Biochemist: The target is an ArsR family transcriptional regulator from Betaproteobacteria, and the binder is a 63-residue minibinder.

Target: MITDIDFFNVLSDETRRRMLSLLLTEDELSVCELCHAVDCAQPKVSRHLAKMRQSKLLAVRRDGVWMYYRINPQLPAWAFKIVQLMAQAGESTQLLVRDRNRLLSMPDRPVRETRPTAPTTVTPMQPRVAGNTATVFDAGVRLVR

Starting design: SEEELIKQLANIFKDILESGKIDVKSFAKELGEIFAEMTGSSDEKKFEDAFYSILKKYKEKNQ

Here is the predicted structure of the unmutated complex.
């Protein structure tokens, strides 16, 4: 669980705040999408992402050849609320509007394999989460329904 | 060091206040509620007043 000290240290950097704002609206983004959106070289973005992952602010998953980052679904409520408030407050600023426009106009964005479940087939059966979407622990669902 | 965390969080929003149109009073109330939850305090008003004092100065400087 992220500590309050680590959380505020991570948020002190403008580039990291910009990436968090994008991740809040896009759910998950690859390293190359983040680099393009904030117009920043990959080595620097990767170091920022490593810091946010080490603090447990972000989680990462692999999908094919791509690594995707997301806001950690296990963030405490206060931390998530601060990220939401930050993104909401800044959404009309010139900087964040530019970042979002760059992302939306990016050529050759990685295409996620669409999978409500698995991109390959084997486990298409339902024994899994099919049992109850309302009970999944993922980040988007604080509501039971 | 609640005082230090309050200053850090308020400072994050300084740049946003400079470039956005934000109701400082309602923003301070939301921050105060979150900070009370984070610290387990029942005194939301204390934090709201602290945030409002800082954020109000940021907005006045940028006007």
């Amino acid at each position: 669980m992220i500590t309050d000290i680590d959380f505020f240290n991570v948020l002190s950097d403008e580039t990291r705040r910009r990436m968090l704002s994008l991740l809040l609206t896009e759910d998950e983004l690859s390293v190359c999408e983040l680099c393009h959106a904030v117009d920043c070289a990959q080595p620097k973005v990767s170091r920022h992402l490593a810091k946010m992952r080490q603090s447990k602010l972000l989680a990462v998953r692999r999908d094919g050849v791509w690594m995707y980052y997301r806001i950690n679904p296990q963030l405490p409520a206060w931390a998530f609320k601060i990220v939401q408030l930050m993104a909401q407050a800044g959404e009309s600023t010139q900087l964040l509007v530019r970042d979002r426009n760059r992302l939306l106009s990016m050529p050759d964005r990685p295409v996620r394999e669409t999978r409500p479940t698995a991109p390959t087939t084997v486990t298409p059966m339902q024994p899994r989460v099919a049992g109850n979407t309302a009970t999944v622990f993922d980040a988007g669902v604080r509501l039971v329904r | 060091s609640e005082e230090e965390l309050i200053k850090q969080l308020a400072n994050i929003f300084k740049d946003i206040l400079e470039s956005g149109k934000i109701d400082v009073k309602s923003f301070a109330k939301e921050l105060g509620e979150i900070f009370a939850e984070m610290t387990g305090s029942s005194d939301e008003k204390k934090f709201e007043d602290a945030f409002y004092s800082i954020l109000k100065k940021y907005k006045e400087k940028n006007q």

How does the binder sit?

Structural biologist: The structures and binding effects described here are computed, not measured. Two binder helices cover a largely hydrophobic, helical patch. From the first, Leu5, Leu9, Ile12, Phe13 and Ile16 span the target's Phe8, Leu11, Ile82, Leu85, Met86, Ala89 and Gly90. From the second, Phe27, Glu30 and Leu31 gather around target Leu85, while Ile34, Glu37 and Met38 lie around target Trp78 and Lys81. This is our working design until a mutation improves on it.

Biochemist: Binder Met38 rests against the target's Phe8 and Trp78. What does Met38 to Trp do?

Structural biologist: Computed binding goes down, so methionine stays. Tryptophan keeps both aromatic partners and adds target Asp4, so the contacts alone don't explain the loss. Its rigid ring may fit less comfortably than a flexible chain.

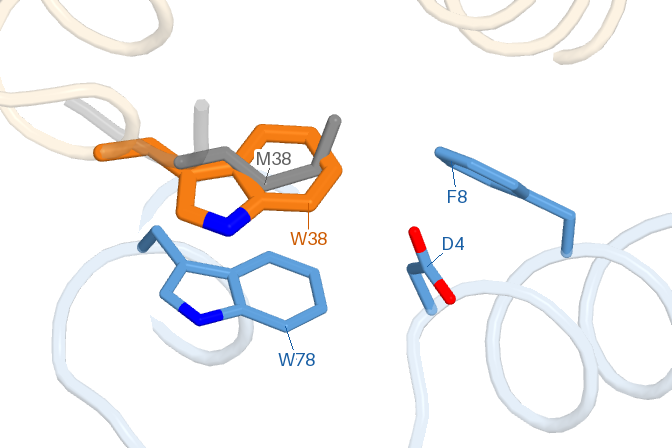
Met38 to Trp, with the old side chain in gray, the new one in orange, and target Asp4, Phe8 and Trp78 in blue. The close-ups each come from a single predicted structure, whose polar contacts are dashed; the text goes by what most predictions agree on, which may be fewer bonds.

Biochemist: Binder Glu37 forms a salt bridge with target Lys81. What about Glu37 to Arg?

Structural biologist: Predicted binding is greatly reduced, and the binder can't be placed reliably. The likely cause is that arginine brings a positive charge up to that lysine, turning attraction into repulsion.

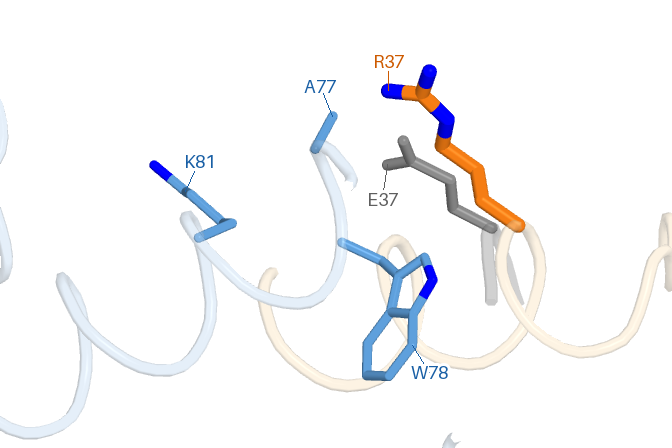
Glu37 to Arg, with target Ala77, Trp78 and Lys81.

Biochemist: Back beside the target's Phe8 and Trp78, how does Met38 to Ser fare?

Structural biologist: Computed binding drops sharply, with no dependable model of the complex. Small, polar serine probably leaves those rings uncovered. Taken with the tryptophan result, this suggests a site suited to a medium-sized, pliable hydrophobic residue.

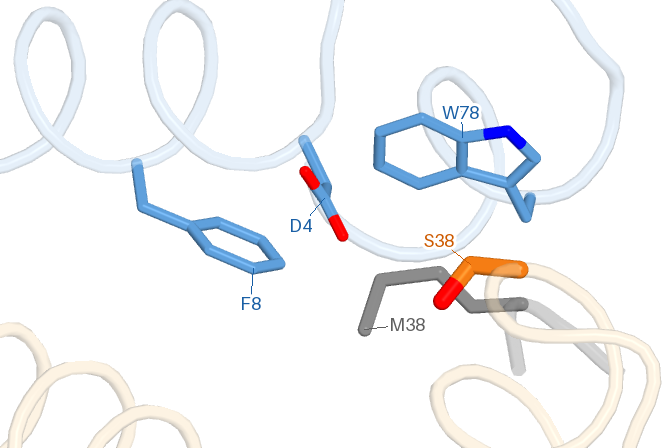
Met38 to Ser, beside target Asp4, Phe8 and Trp78.

Biochemist: Binder Phe13 lies on target Leu85 and Met86. What happens with Phe13 to Asp?

Structural biologist: There is a large fall in predicted binding. No clear arrangement emerges, but I infer a double cost: the ring's packing is gone, and a carboxylate would have to shed water against nonpolar side chains.

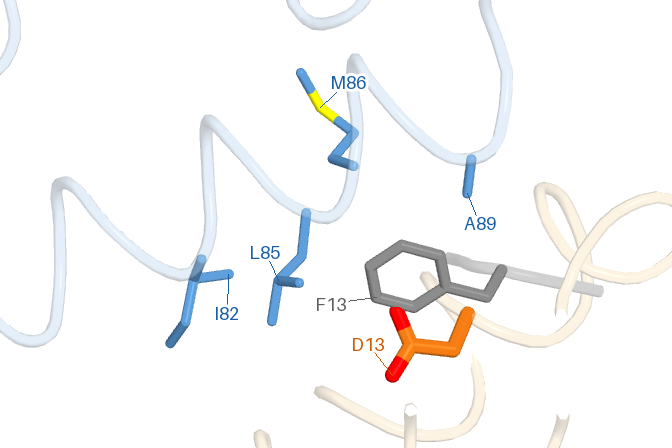
Phe13 to Asp, with target Ile82, Leu85, Met86 and Ala89.

Biochemist: And Ile34 to Asp? That isoleucine nestles among the target's Trp78, Lys81 and Ile82.

Structural biologist: Computed binding goes far down, and the binder's placement becomes uncertain. The lysine might seem to invite an acid, but isoleucine presumably uses its hydrocarbon stem, along with the nonpolar residues on either side.

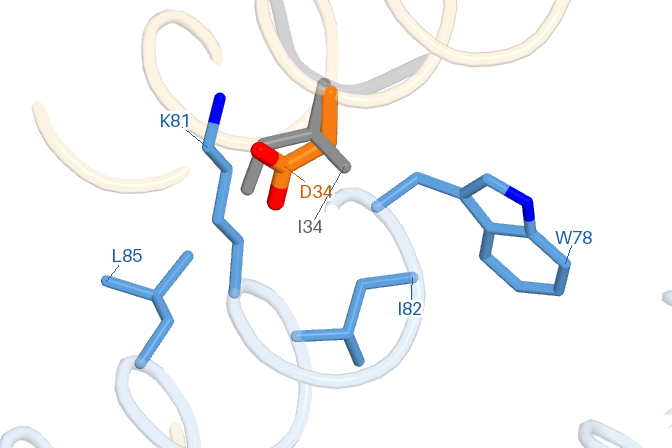
Ile34 to Asp, laid onto the working design's pose, with target Trp78, Lys81, Ile82 and Leu85.

Biochemist: Binder Gln8 only grazes target Phe8 and Asn9. What does Gln8 to Met give?

Structural biologist: Predicted binding is improved, and Met8 enters the working design. It settles against the target's Ile5 and Phe8. Replacing a polar amide with a thioether of similar reach probably extends the hydrophobic interface.

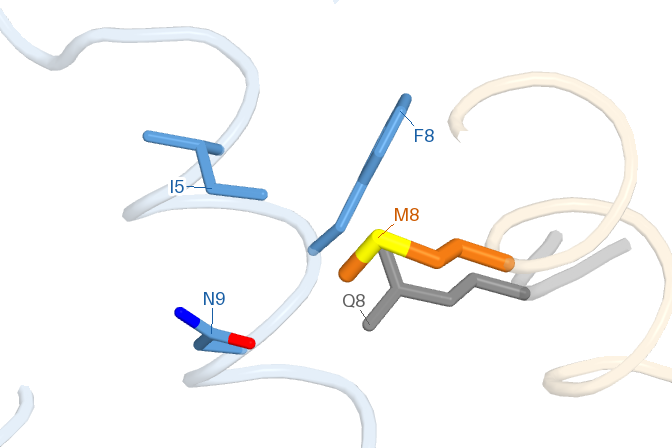
Gln8 to Met, with target Ile5, Phe8 and Asn9.

Biochemist: What about Ile34 to Glu, at the position touching target Trp78, Lys81 and Ile82?

Structural biologist: Computed binding falls a long way. Glutamate still reaches the target's Lys81 and Ile82 but loses Trp78. Binder Leu31 also leaves target Leu85, and binder Glu37 loses its salt bridge. Both acids fare badly, which suggests that the trouble is charge in a nonpolar site, whatever the chain length.

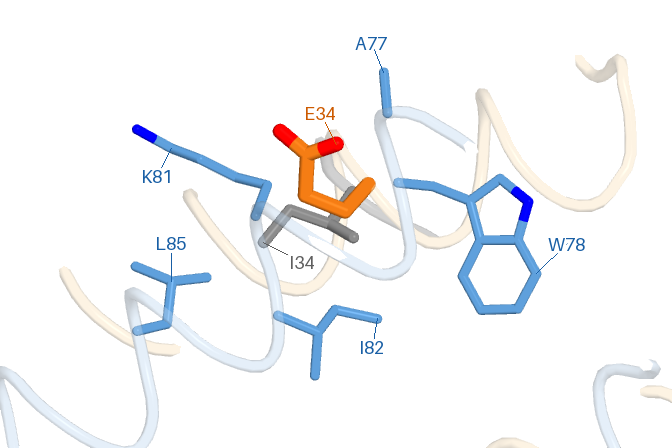
Ile34 to Glu, among target Ala77, Trp78, Lys81, Ile82 and Leu85.

Biochemist: Glu37 to Phe replaces the salt-bridge partner of target Lys81. How does that design do?

Structural biologist: Predicted binding is essentially unchanged, and Glu37 stays. The ring leans on target Ala77 and Trp78, and binder Leu5 picks up target Asp4. New packing may offset the lost bridge. Since the bridge is replaceable, arginine's problem was more likely its own charge.

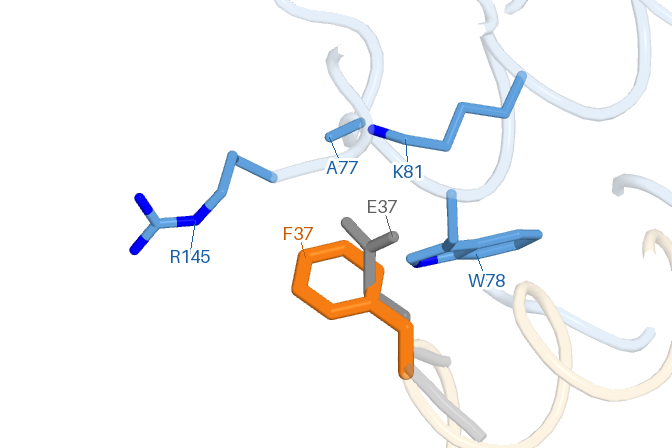
Glu37 to Phe, with target Ala77, Trp78, Lys81 and Arg145.

Biochemist: Binder Phe27 contacts target Leu85 and Ala89. What follows from Phe27 to Leu?

Structural biologist: Computed binding goes up, so Leu27 joins Met8 in the working design. Leucine touches only target Leu85, but the first helix's contacts shift: binder Phe13 gains target Ala89, and binder Ile12 trades target Phe8 for Met86. The smaller side chain may let that helix seat better.

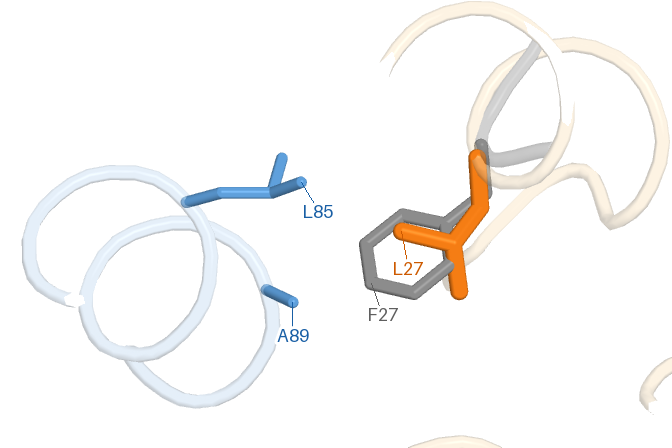
Phe27 to Leu, beside target Leu85 and Ala89.

Biochemist: Binder Leu31 also sits against target Leu85. And Leu31 to Tyr?

Structural biologist: Predicted binding is much reduced, with no trustworthy pose to inspect. There may be too little room for the ring, or no partner for a buried hydroxyl.

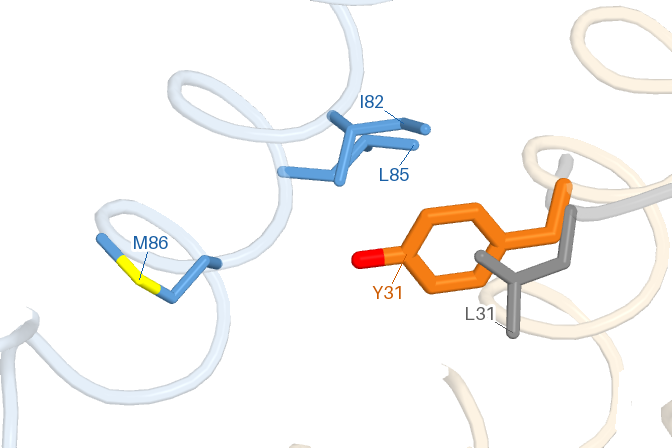
Leu31 to Tyr, with target Ile82, Leu85 and Met86.

Biochemist: Binder Met8 now touches the target's Ile5, Phe8 and Asn9. What does Met8 to Ile do?

Structural biologist: Computed binding goes down, and methionine is kept. Isoleucine holds only target Phe8, which binder Phe35 now also contacts. Being hydrophobic seems insufficient here: glutamine has length but is polar, isoleucine is nonpolar but short and branched, and methionine is both long and nonpolar.

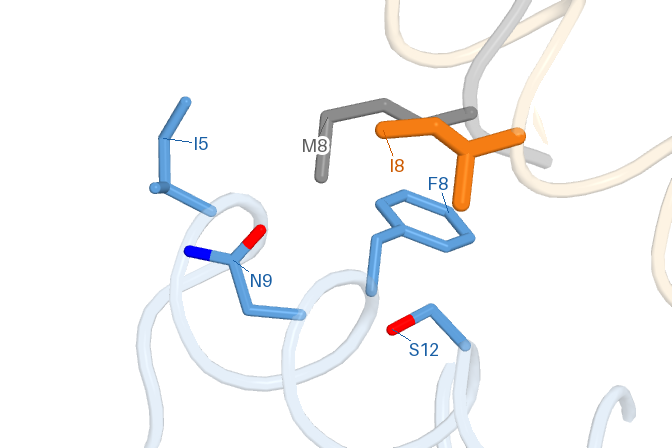
Met8 to Ile, with target Ile5, Phe8, Asn9 and Ser12.

Biochemist: Binder Ile16 lies over target Ala89 and Gly90. How about Ile16 to Tyr?

Structural biologist: This improves predicted binding, and the working design takes on Tyr16. It keeps those contacts, adds target Met86 and hydrogen-bonds to target Arg17. Binder Asp15 gains a salt bridge to the same arginine, while binder Ile12 returns from target Met86 to Phe8. The small alanine and glycine probably leave room for a ring whose hydroxyl can reach a polar partner.

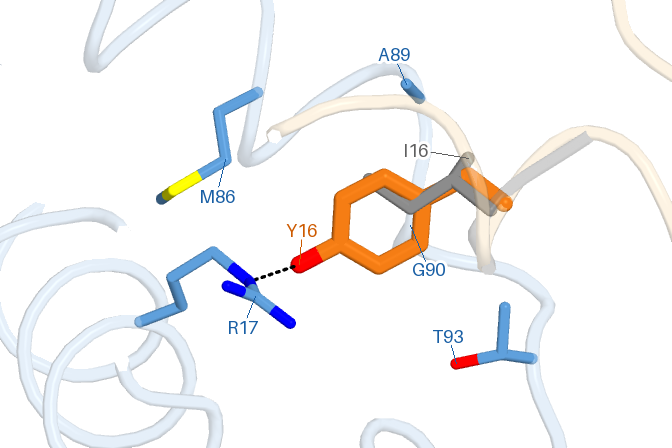
Ile16 to Tyr, with target Arg17, Met86, Ala89, Gly90 and Thr93.

Biochemist: Binder Leu5 currently meets target Asp4, Ile5 and Phe8. What comes of Leu5 to Gly?

Structural biologist: Computed binding holds about level, so Leu5 remains. Glycine only brushes the target's Ile5 and Phe8, but binder Phe35 gains contact with that phenylalanine. This may compensate, or packing so near the helix's start may contribute little.

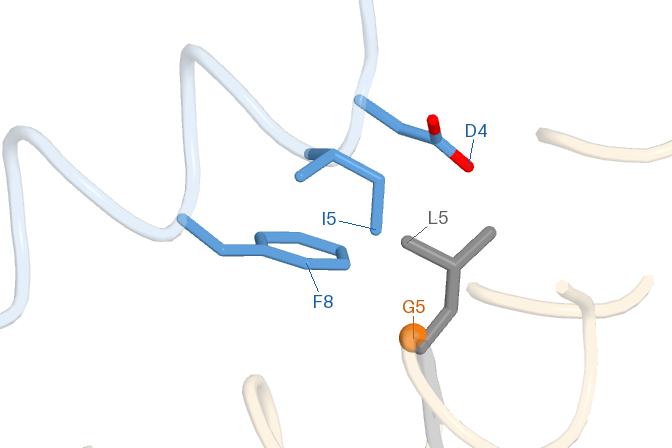
Leu5 to Gly, beside target Asp4, Ile5 and Phe8.

Biochemist: In the binder's loop, Lys21 touches target Ser92. What about Lys21 to Leu?

Structural biologist: Predicted binding hardly moves, and lysine stays. Leucine makes only glancing contact with target Ser92 and Leu143, so it probably buries too little surface to matter.

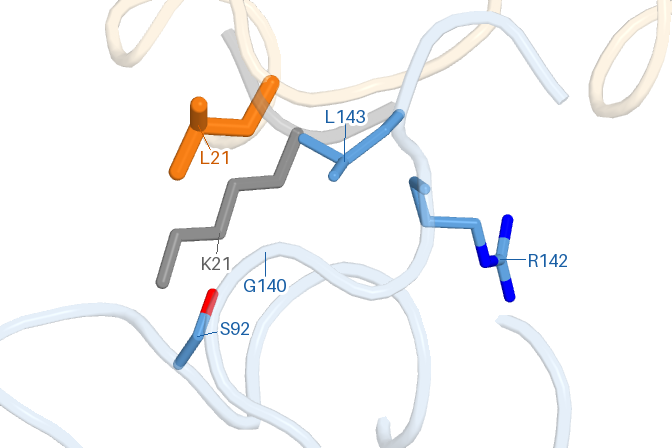
Lys21 to Leu, with target Ser92, Gly140, Arg142 and Leu143.

Biochemist: Binder Glu30 rests on target Leu85. What is the effect of Glu30 to Arg?

Structural biologist: Computed binding is about the same, leaving Glu30 in place. Arginine rests on the same leucine. Both residues likely use their hydrocarbon stems, which would explain why reversing the charge matters so little.

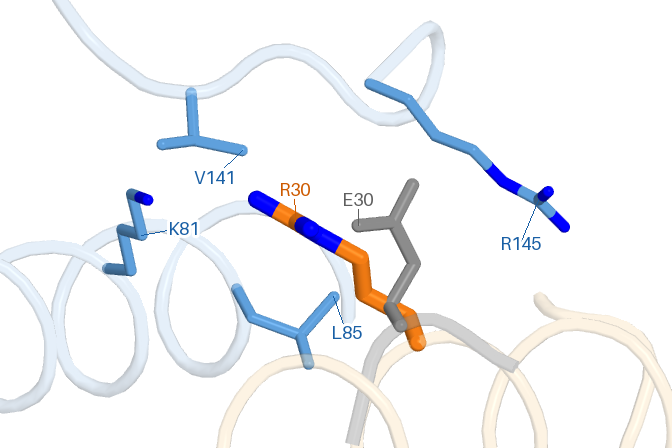
Glu30 to Arg, with target Lys81, Leu85, Val141 and Arg145.

Biochemist: Binder Thr39 has no consistent contact with the target. What does Thr39 to Gln do?

Structural biologist: Predicted binding goes down steeply, so threonine is retained. No convincing complex emerges, and interface contacts offer no explanation. The mutation might disturb the binder's own fold beside Met38.

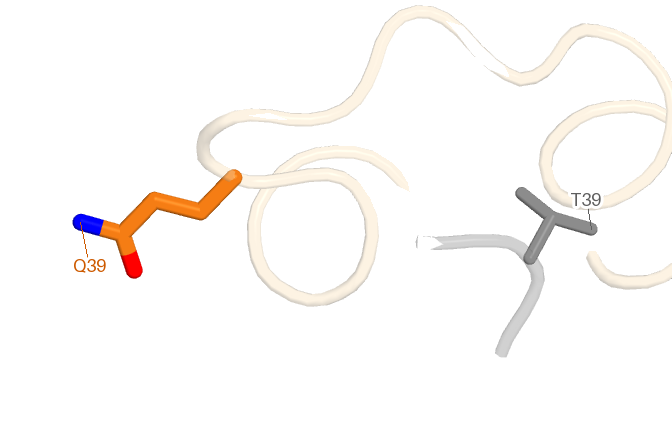
Thr39 to Gln, laid onto the working design's pose, with no target residue near enough to draw.

Biochemist: Which design is best overall?

Structural biologist: The one combining Gln8 to Met, Phe27 to Leu and Ile16 to Tyr. Its computed binding is far better than the starting design's, and its interface is predicted with confidence.

Final design: SEEELIKMLANIFKDYLESGKIDVKSLAKELGEIFAEMTGSSDEKKFEDAFYSILKKYKEKNQ

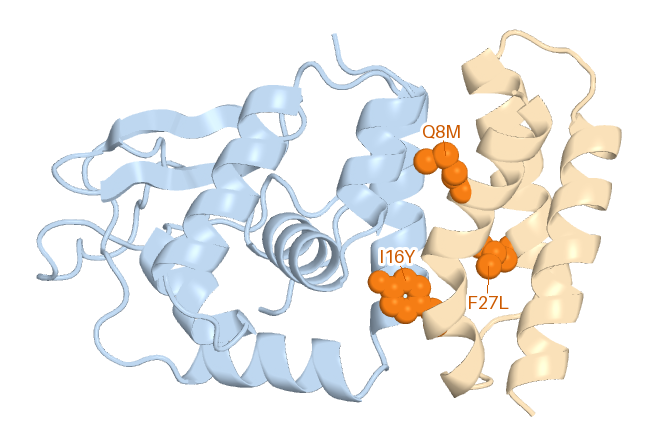
The whole final complex, with the target pale blue, the binder pale orange and the side chains that differ from the start as orange spheres.

Biochemist: So what does this target want from a binder?

Structural biologist: The predictions favor well-fitted hydrophobic cover over the target's Phe8, Trp78, Ile82, Leu85 and Met86. Binder Phe13, Leu31, Ile34 and Met38 appear to carry that core. Around it, they favor a long, flexible nonpolar residue at binder position 8, leucine over phenylalanine at 27, and tyrosine at 16, which both packs and joins binder Asp15 in engaging target Arg17.

They argue against acids at binder positions 13 and 34, tyrosine at 31, isoleucine at 8, and either a bulky ring or a small polar residue at 38. Position 37 accepts glutamate or phenylalanine, but arginine there, beside target Lys81, is best avoided. Positions 5, 21 and 30 each tolerate the substitution tried. Glutamine at 39 is strongly disfavored, so even a residue without a steady target contact may not be free to change.